A minibinder for the phosphocarrier protein HPr

The target is the phosphocarrier protein HPr from Clostridia.

Target sequence: MIHMVSEKILVGSALGIHLRPAGAMCDTAVKFDSHITFTFKNKVVNAKSVISILASGVGCGDEITLIAEGPDEEEALKAVSESFRKALQD

Starting binder sequence: MSLERLLERIERRFGADDELVREVKRLVRIYYEAGMGELDEETLLDQARDYLEEERRERRRRAQ

Predicted structure:
């Protein structure tokens, strides 16, 4: 039986998803075995690809849905969400 | 080892006079210079290829 977990994240940074939050997401996501993505405007973006994250076009005020599916999905979602949210504030 | 060689590989593979390719090259340069090589060149090339192929596929679907 396969589970997935997800979390909606409001991108409140004036620069949207710029290099720092994109790097934080990617660097954290690659540590986990789960398949990690986010959705934005019906696109699915690979959270383990910094190029895809940066090119996603997510701006200030946009909302994404972070998704993790796999053996460590709960830990992955929590870690990636926490790292990404922290980088957005900085 | 060389960012310019990586950018040349991207151009050779995907075209130098293309808006998406120019955007990808700019993002790769920013990441590479800021990170000073945290991801190796082959990984960055693979990520650029995957993104460009998917985006070009999507644009072709919309153009039909």
């Amino acid at each position: 039986m396969i589970h997935m977990v997800s979390e909606k994240i409001l991108v409140g940074s004036a620069l949207g998803i710029h290099l720092r939050p994109a790097g934080a997401m990617c660097d954290t996501a690659v540590k986990f075995d789960s398949h990690i993505t986010f959705t934005f405007k019906n696109k699915v973006v690979n959270a383990k690809s910094v190029i895809s994250i940066l090119a996603s076009g997510v701006g200030c005020g946009d909302e994404i849905t972070l998704i993790a599916e796999g053996p460590d999905e709960e830990e992955a979602l929590k870690a990636v969400s926490e790292s990404f949210r922290k980088a957005l504030q900085d | 080892m060389s960012l310019e060689r990586l950018l040349e590989r991207i151009e050779r593979r995907f075209g130098a006079d293309d808006e998406l390719v120019r955007e990808v090259k700019r993002l790769v340069r920013i990441y590479y210079e800021a990170g000073m090589g945290e991801l190796d060149e082959e990984t960055l090339l693979d990520q650029a290829r995957d993104y460009l192929e998917e985006e070009r596929r999507e644009r072709r679907r919309r153009a039909q």

All structures and effects on binding described here are computed, and none has been tested by experiment.

The first variant is A34S + A48P + Y51A, in the binder's second and third helices. The starting design has no reliable placement on the target, so the old residues have no known partners. The variant's predicted binding underperforms the start, and it also lacks a reliable placement. Proline may disrupt the third helix, but no contacts are available to explain the result.

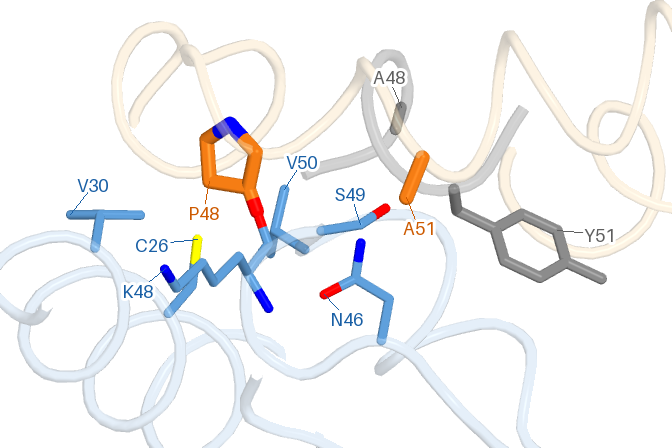
Y51A and A48P near target C26, V30, N46 and K48 to V50, with the old binder overlaid on the new pose; old side chains are gray, new ones orange and target residues blue. Throughout, dashed lines are the polar contacts of just the one model drawn; the text counts only contacts that most of the models share.

L27Y + I30E replaces two aliphatic residues in the second helix, again without known partners. Relative to the start, it greatly strengthens the predicted association and becomes the working design. A defined complex appears, with binder Y27 against target L54 and A55, and binder E30 against target L19. The broad ring plausibly covers that nonpolar patch, while glutamate can lean its methylene groups on leucine and leave its charge in water. Neither edit can be credited alone.

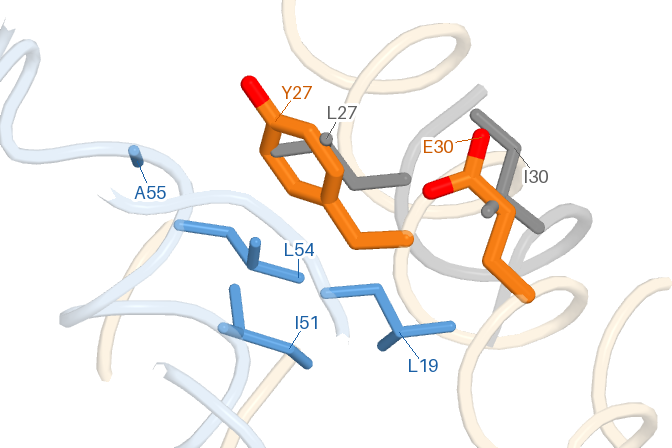
L27Y and I30E with target L19, I51, L54 and A55.

E23A + A34V + G35H also falls in the second helix. Binder A34 grazes target L19, while E23 and G35 have no lasting contact. For this variant, the computed strength of binding shrinks sharply, and the defined complex is lost. The few old contacts do not explain why.

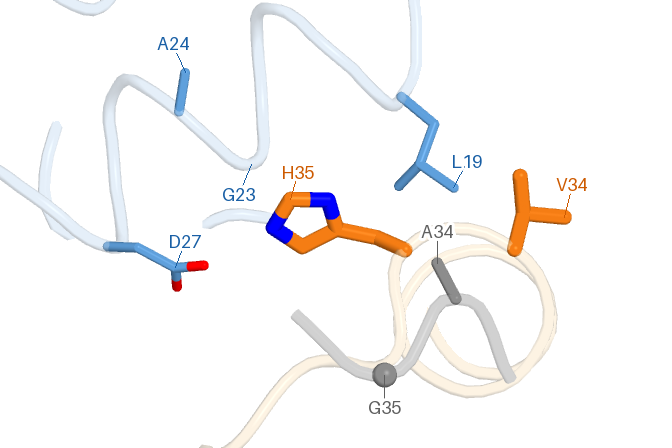
G35H and A34V overlaid on the earlier pose, with target L19, G23, A24 and D27.

E30R + L39I + Y51N alters three contacting residues. Binder E30 lies against target L19, the loop residue L39 against target C26, V30 and V50, and Y51 against target I51 and A55. The variant's predicted binding falls far below the working design's, with no dependable pose. Asparagine cannot supply a ring's nonpolar surface, although the charge reversal or the differently branched isoleucine could matter as much.

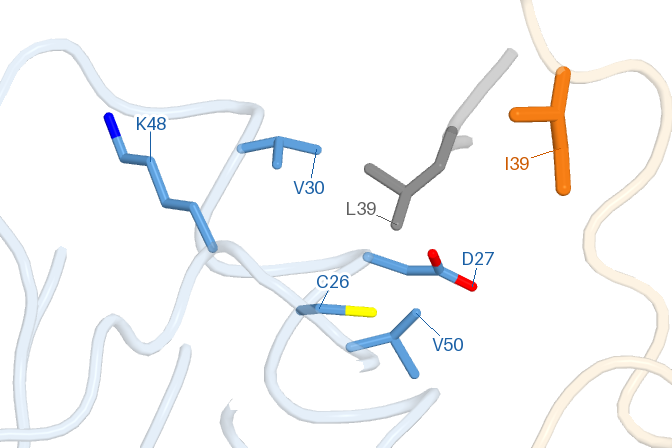
L39I overlaid on the earlier pose, with target C26, D27, V30, K48 and V50.

S2A + G35H changes a residue near the binder's amino terminus and the glycine of the second helix, neither in steady contact with the target. Relative to the working design, the pair greatly weakens the modeled association, and the placement becomes uncertain. Glycine tolerates backbone angles and tight spaces that histidine does not, which may matter in this sequence.

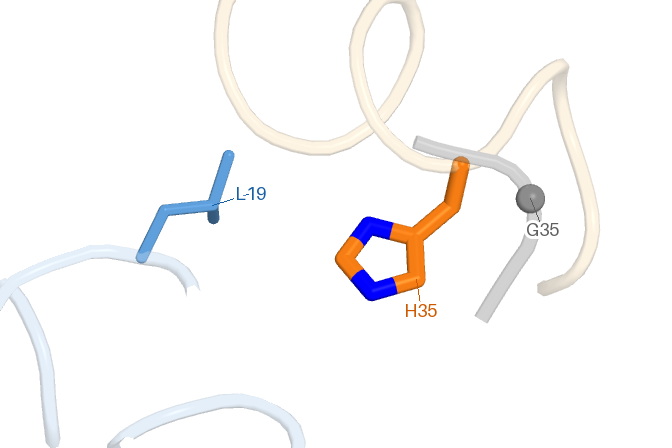
G35H with target L19.

Y32I replaces a tyrosine in the second helix that has no persistent target contact. The predicted strength of binding grows, and the edit joins the working design. Isoleucine makes no steady contact either, so any benefit is presumably indirect, perhaps through the packing of the binder's own helices.

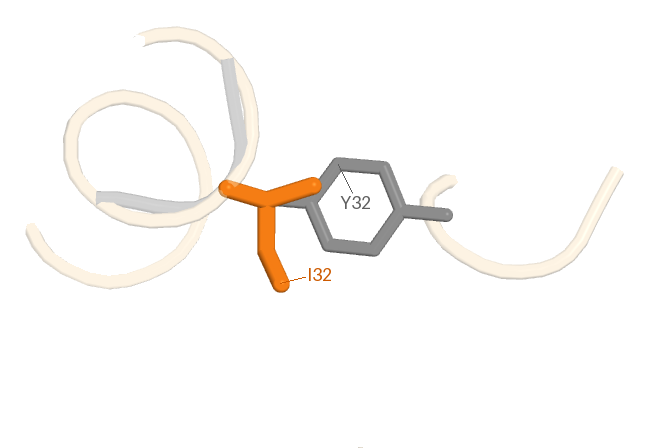
Y32I, with no target residue close enough to be drawn.

Y27R exchanges the ring that rests on target L54 and A55 for a flexible, charged chain. The variant's computed binding underperforms the working design, and tyrosine stays. Arginine reaches the same two residues, so the difference probably lies in the quality of the contact: a flat ring suits a nonpolar patch that offers a positive charge no partner.

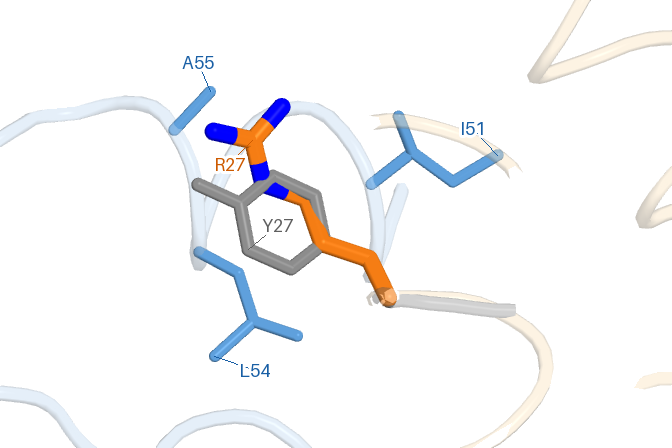
Y27R with target I51, L54 and A55.

Y27R + E38P + Q47R combines that edit with two others. Binder Y27 covers target L54 and A55, and E38, in the loop, lies against target D27. Binder Q47, in the third helix, touches target S49 and hydrogen bonds to the backbone of target K48 and V50. The combination greatly weakens the predicted association and leaves no credible pose. Since the loss exceeds that of Y27R alone, the added edits likely contribute. Arginine may fail to reproduce the amide's hydrogen bonds, and proline may distort the loop.

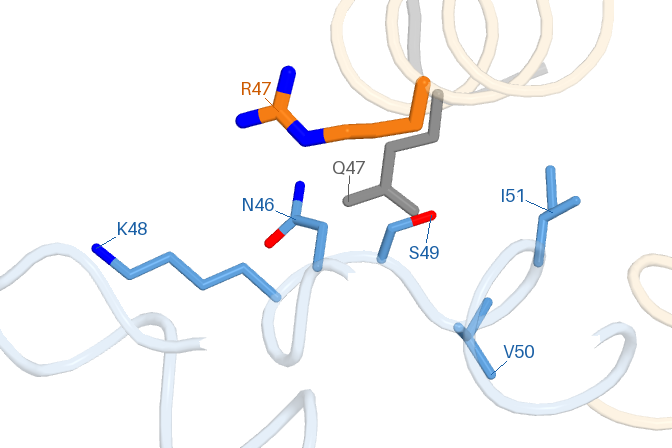
Q47R overlaid on the earlier pose, with target N46 and K48 to I51.

A34V + G35H + E41D starts from an alanine that brushes target L19 and two residues without steady contacts. The modeled strength of binding grows, and all three edits are carried forward. Binder V34 now presses on target L19, while H35 meets target L19 and G23 and hydrogen bonds to target D27. Binder D41 makes no steady contact. In exchange, binder Y31 leaves target L19, L39 leaves target C26, and E38 retreats from target D27.

Target G23 has no side chain, which plausibly leaves room for a histidine ring within reach of the aspartate. Yet A34V and G35H appeared together earlier in a much poorer variant. Their value evidently depends on the surrounding sequence, which now includes I32 and D41 and retains E23.

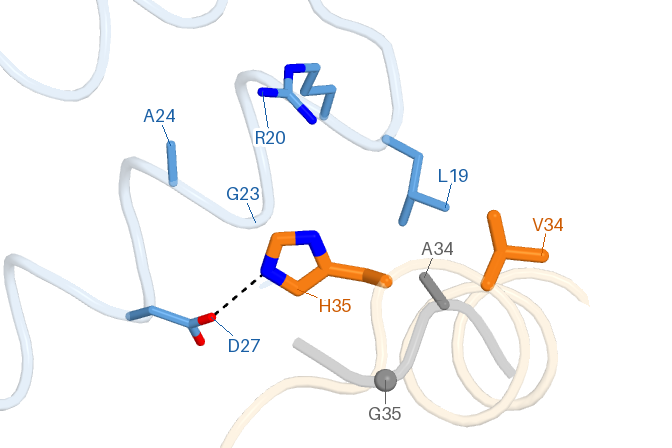
G35H and A34V with target L19, R20, G23, A24 and D27, the old binder overlaid on the new pose.

E38Y + A48S + Y51M replaces two residues that only skim the target, E38 at target D27 and A48 at target I51, along with the ring on target I51 and A55. The variant's predicted binding trails the working design by a wide margin, and no firm pose remains. Methionine is nonpolar but may be a poor substitute for a rigid ring, though the other edits could share the blame.

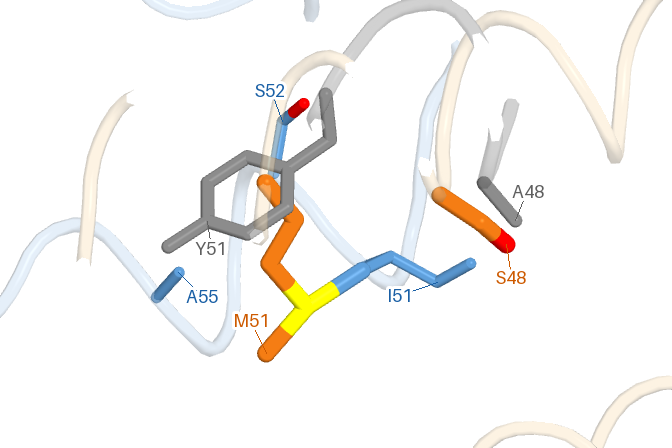
Y51M and A48S with target I51, S52 and A55.

Y27R + L39V alters the binder's contact with target L54 and A55 and its loop contact with target V30 and V50. Relative to the working design, it greatly weakens the computed association, and the binder has no settled position. The shorter valine may fall short of its partners, compounding the cost already seen for arginine.

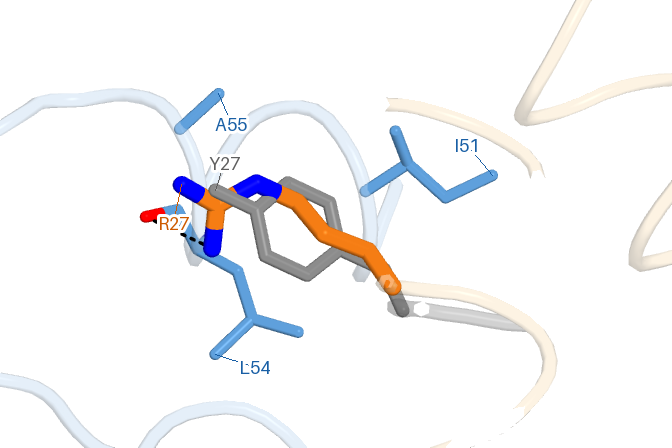
Y27R with target I51, L54 and A55.

In E30K + Y31W + E38N, the outgoing E30 touches target L19 and E38 grazes target D27. Binder Y31 lies against target C26, D27 and V50 and hydrogen bonds to that aspartate. The predicted strength of binding shrinks sharply. Binder K30 still touches target L19, and N38 has no steady partner. W31 meets target L19, G23 and V50, giving up target C26 and D27 and the hydrogen bond.

The changes spread further. Binder H35 loses its packing on target L19 and G23, and binder M36 arrives at target L19. At target I51, binder Q47 gains a contact as V28 loses one. The bulkier indole, lacking tyrosine's hydroxyl, may be displacing the histidine, although no variant tests it alone.

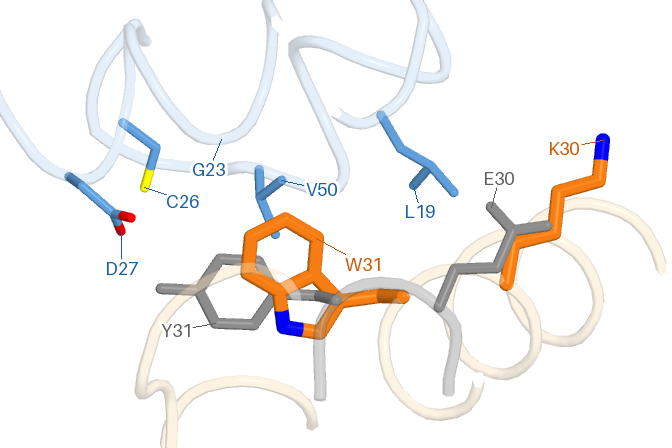
Y31W and E30K with target L19, G23, C26, D27 and V50.

L39N + Q47D + Y51V edits the leucine on target V30 and V50, the glutamine bonded to the target backbone, and the tyrosine on target I51 and A55. The variant's modeled binding falls far short of the working design's, without a trustworthy pose. Each edit is a plausible cause: asparagine brings polarity to nonpolar partners, aspartate is shorter and cannot donate hydrogen bonds, and valine covers less surface than tyrosine.

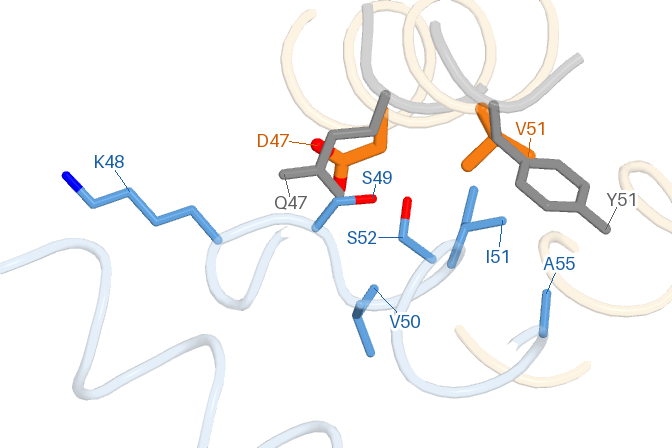
Q47D and Y51V with target K48 to S52 and A55.

R22E + E23A + E53A changes three charged residues in the second and third helices, none in lasting contact with the target. Together they strengthen the predicted association and enter the working design. The new residues make no steady contacts, and binder L39 loses its contact with target V50. The interface does not explain the gain, which might reflect alanine's preference for helices or a different balance of surface charge.

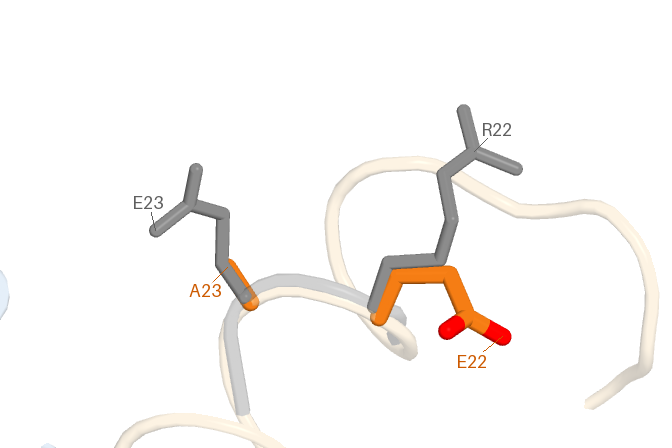
R22E and E23A, with no target residue close enough to be drawn.

Y31K + Q47L + A48G replaces the tyrosine on target C26, D27 and V50, the glutamine at target K48 to V50, and the alanine that skims target I51. The computed strength of binding shrinks greatly, and the pose is no longer reliable. Lysine could pair with target D27 but lacks the ring, leucine's side chain cannot form hydrogen bonds, and glycine tends to loosen a helix. Their separate effects are unknown.

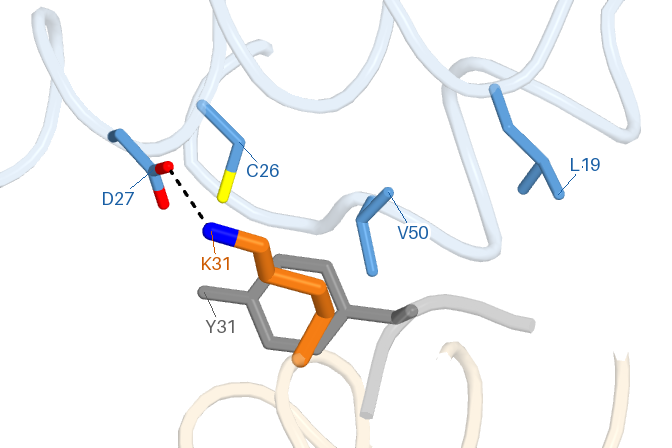
Y31K with target L19, C26, D27 and V50.

E55V replaces a glutamate in the third helix with no steady target contact. The variant's predicted binding is far below the working design's, and its placement is uncertain. No lost contact accounts for this. Valine's branching near the backbone may destabilize the helix, or the missing charge may matter.

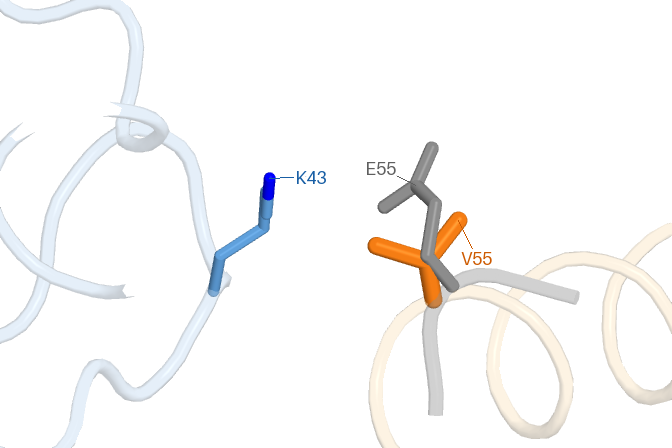
E55V with target K43.

The best design overall is the one produced by R22E + E23A + E53A, which also carries L27Y, I30E, Y32I, A34V, G35H and E41D. It has a confidently modeled interface and is predicted to bind far better than the start.

Final binder sequence: MSLERLLERIERRFGADDELVEAVKRYVREYIEVHMGELDDETLLDQARDYLAEERRERRRRAQ

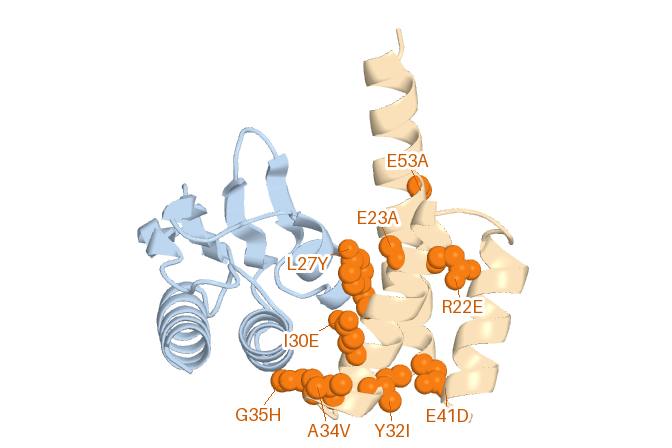
The whole final complex, with the target pale blue, the binder pale orange and side chains that differ from the start as orange spheres.

Against this target, the predictions favor nonpolar coverage joined to a few well-placed hydrogen bonds. On the binder, Y27 covers target L54 and A55, Y51 covers target I51 and A55, and the compact V24 and V28 also meet target I51. Binder E30, V34 and H35 gather around target L19, and the loop's L39 reaches target V30. Target D27 takes hydrogen bonds from two rings, binder Y31 and H35, with the tyrosine also packing on target C26 and V50. Binder Q47 offers a neutral amide to the backbone of target K48 and V50.

The predictions disfavor arginine at binder position 27 and valine at 55, each tested alone. They also favor keeping Y31, L39, Q47 and Y51, although these were replaced only in combinations. Histidine at 35 is favored only in a suitable surrounding sequence, and positions outside the interface, such as 32, can shift predicted binding without any steady contact with the target.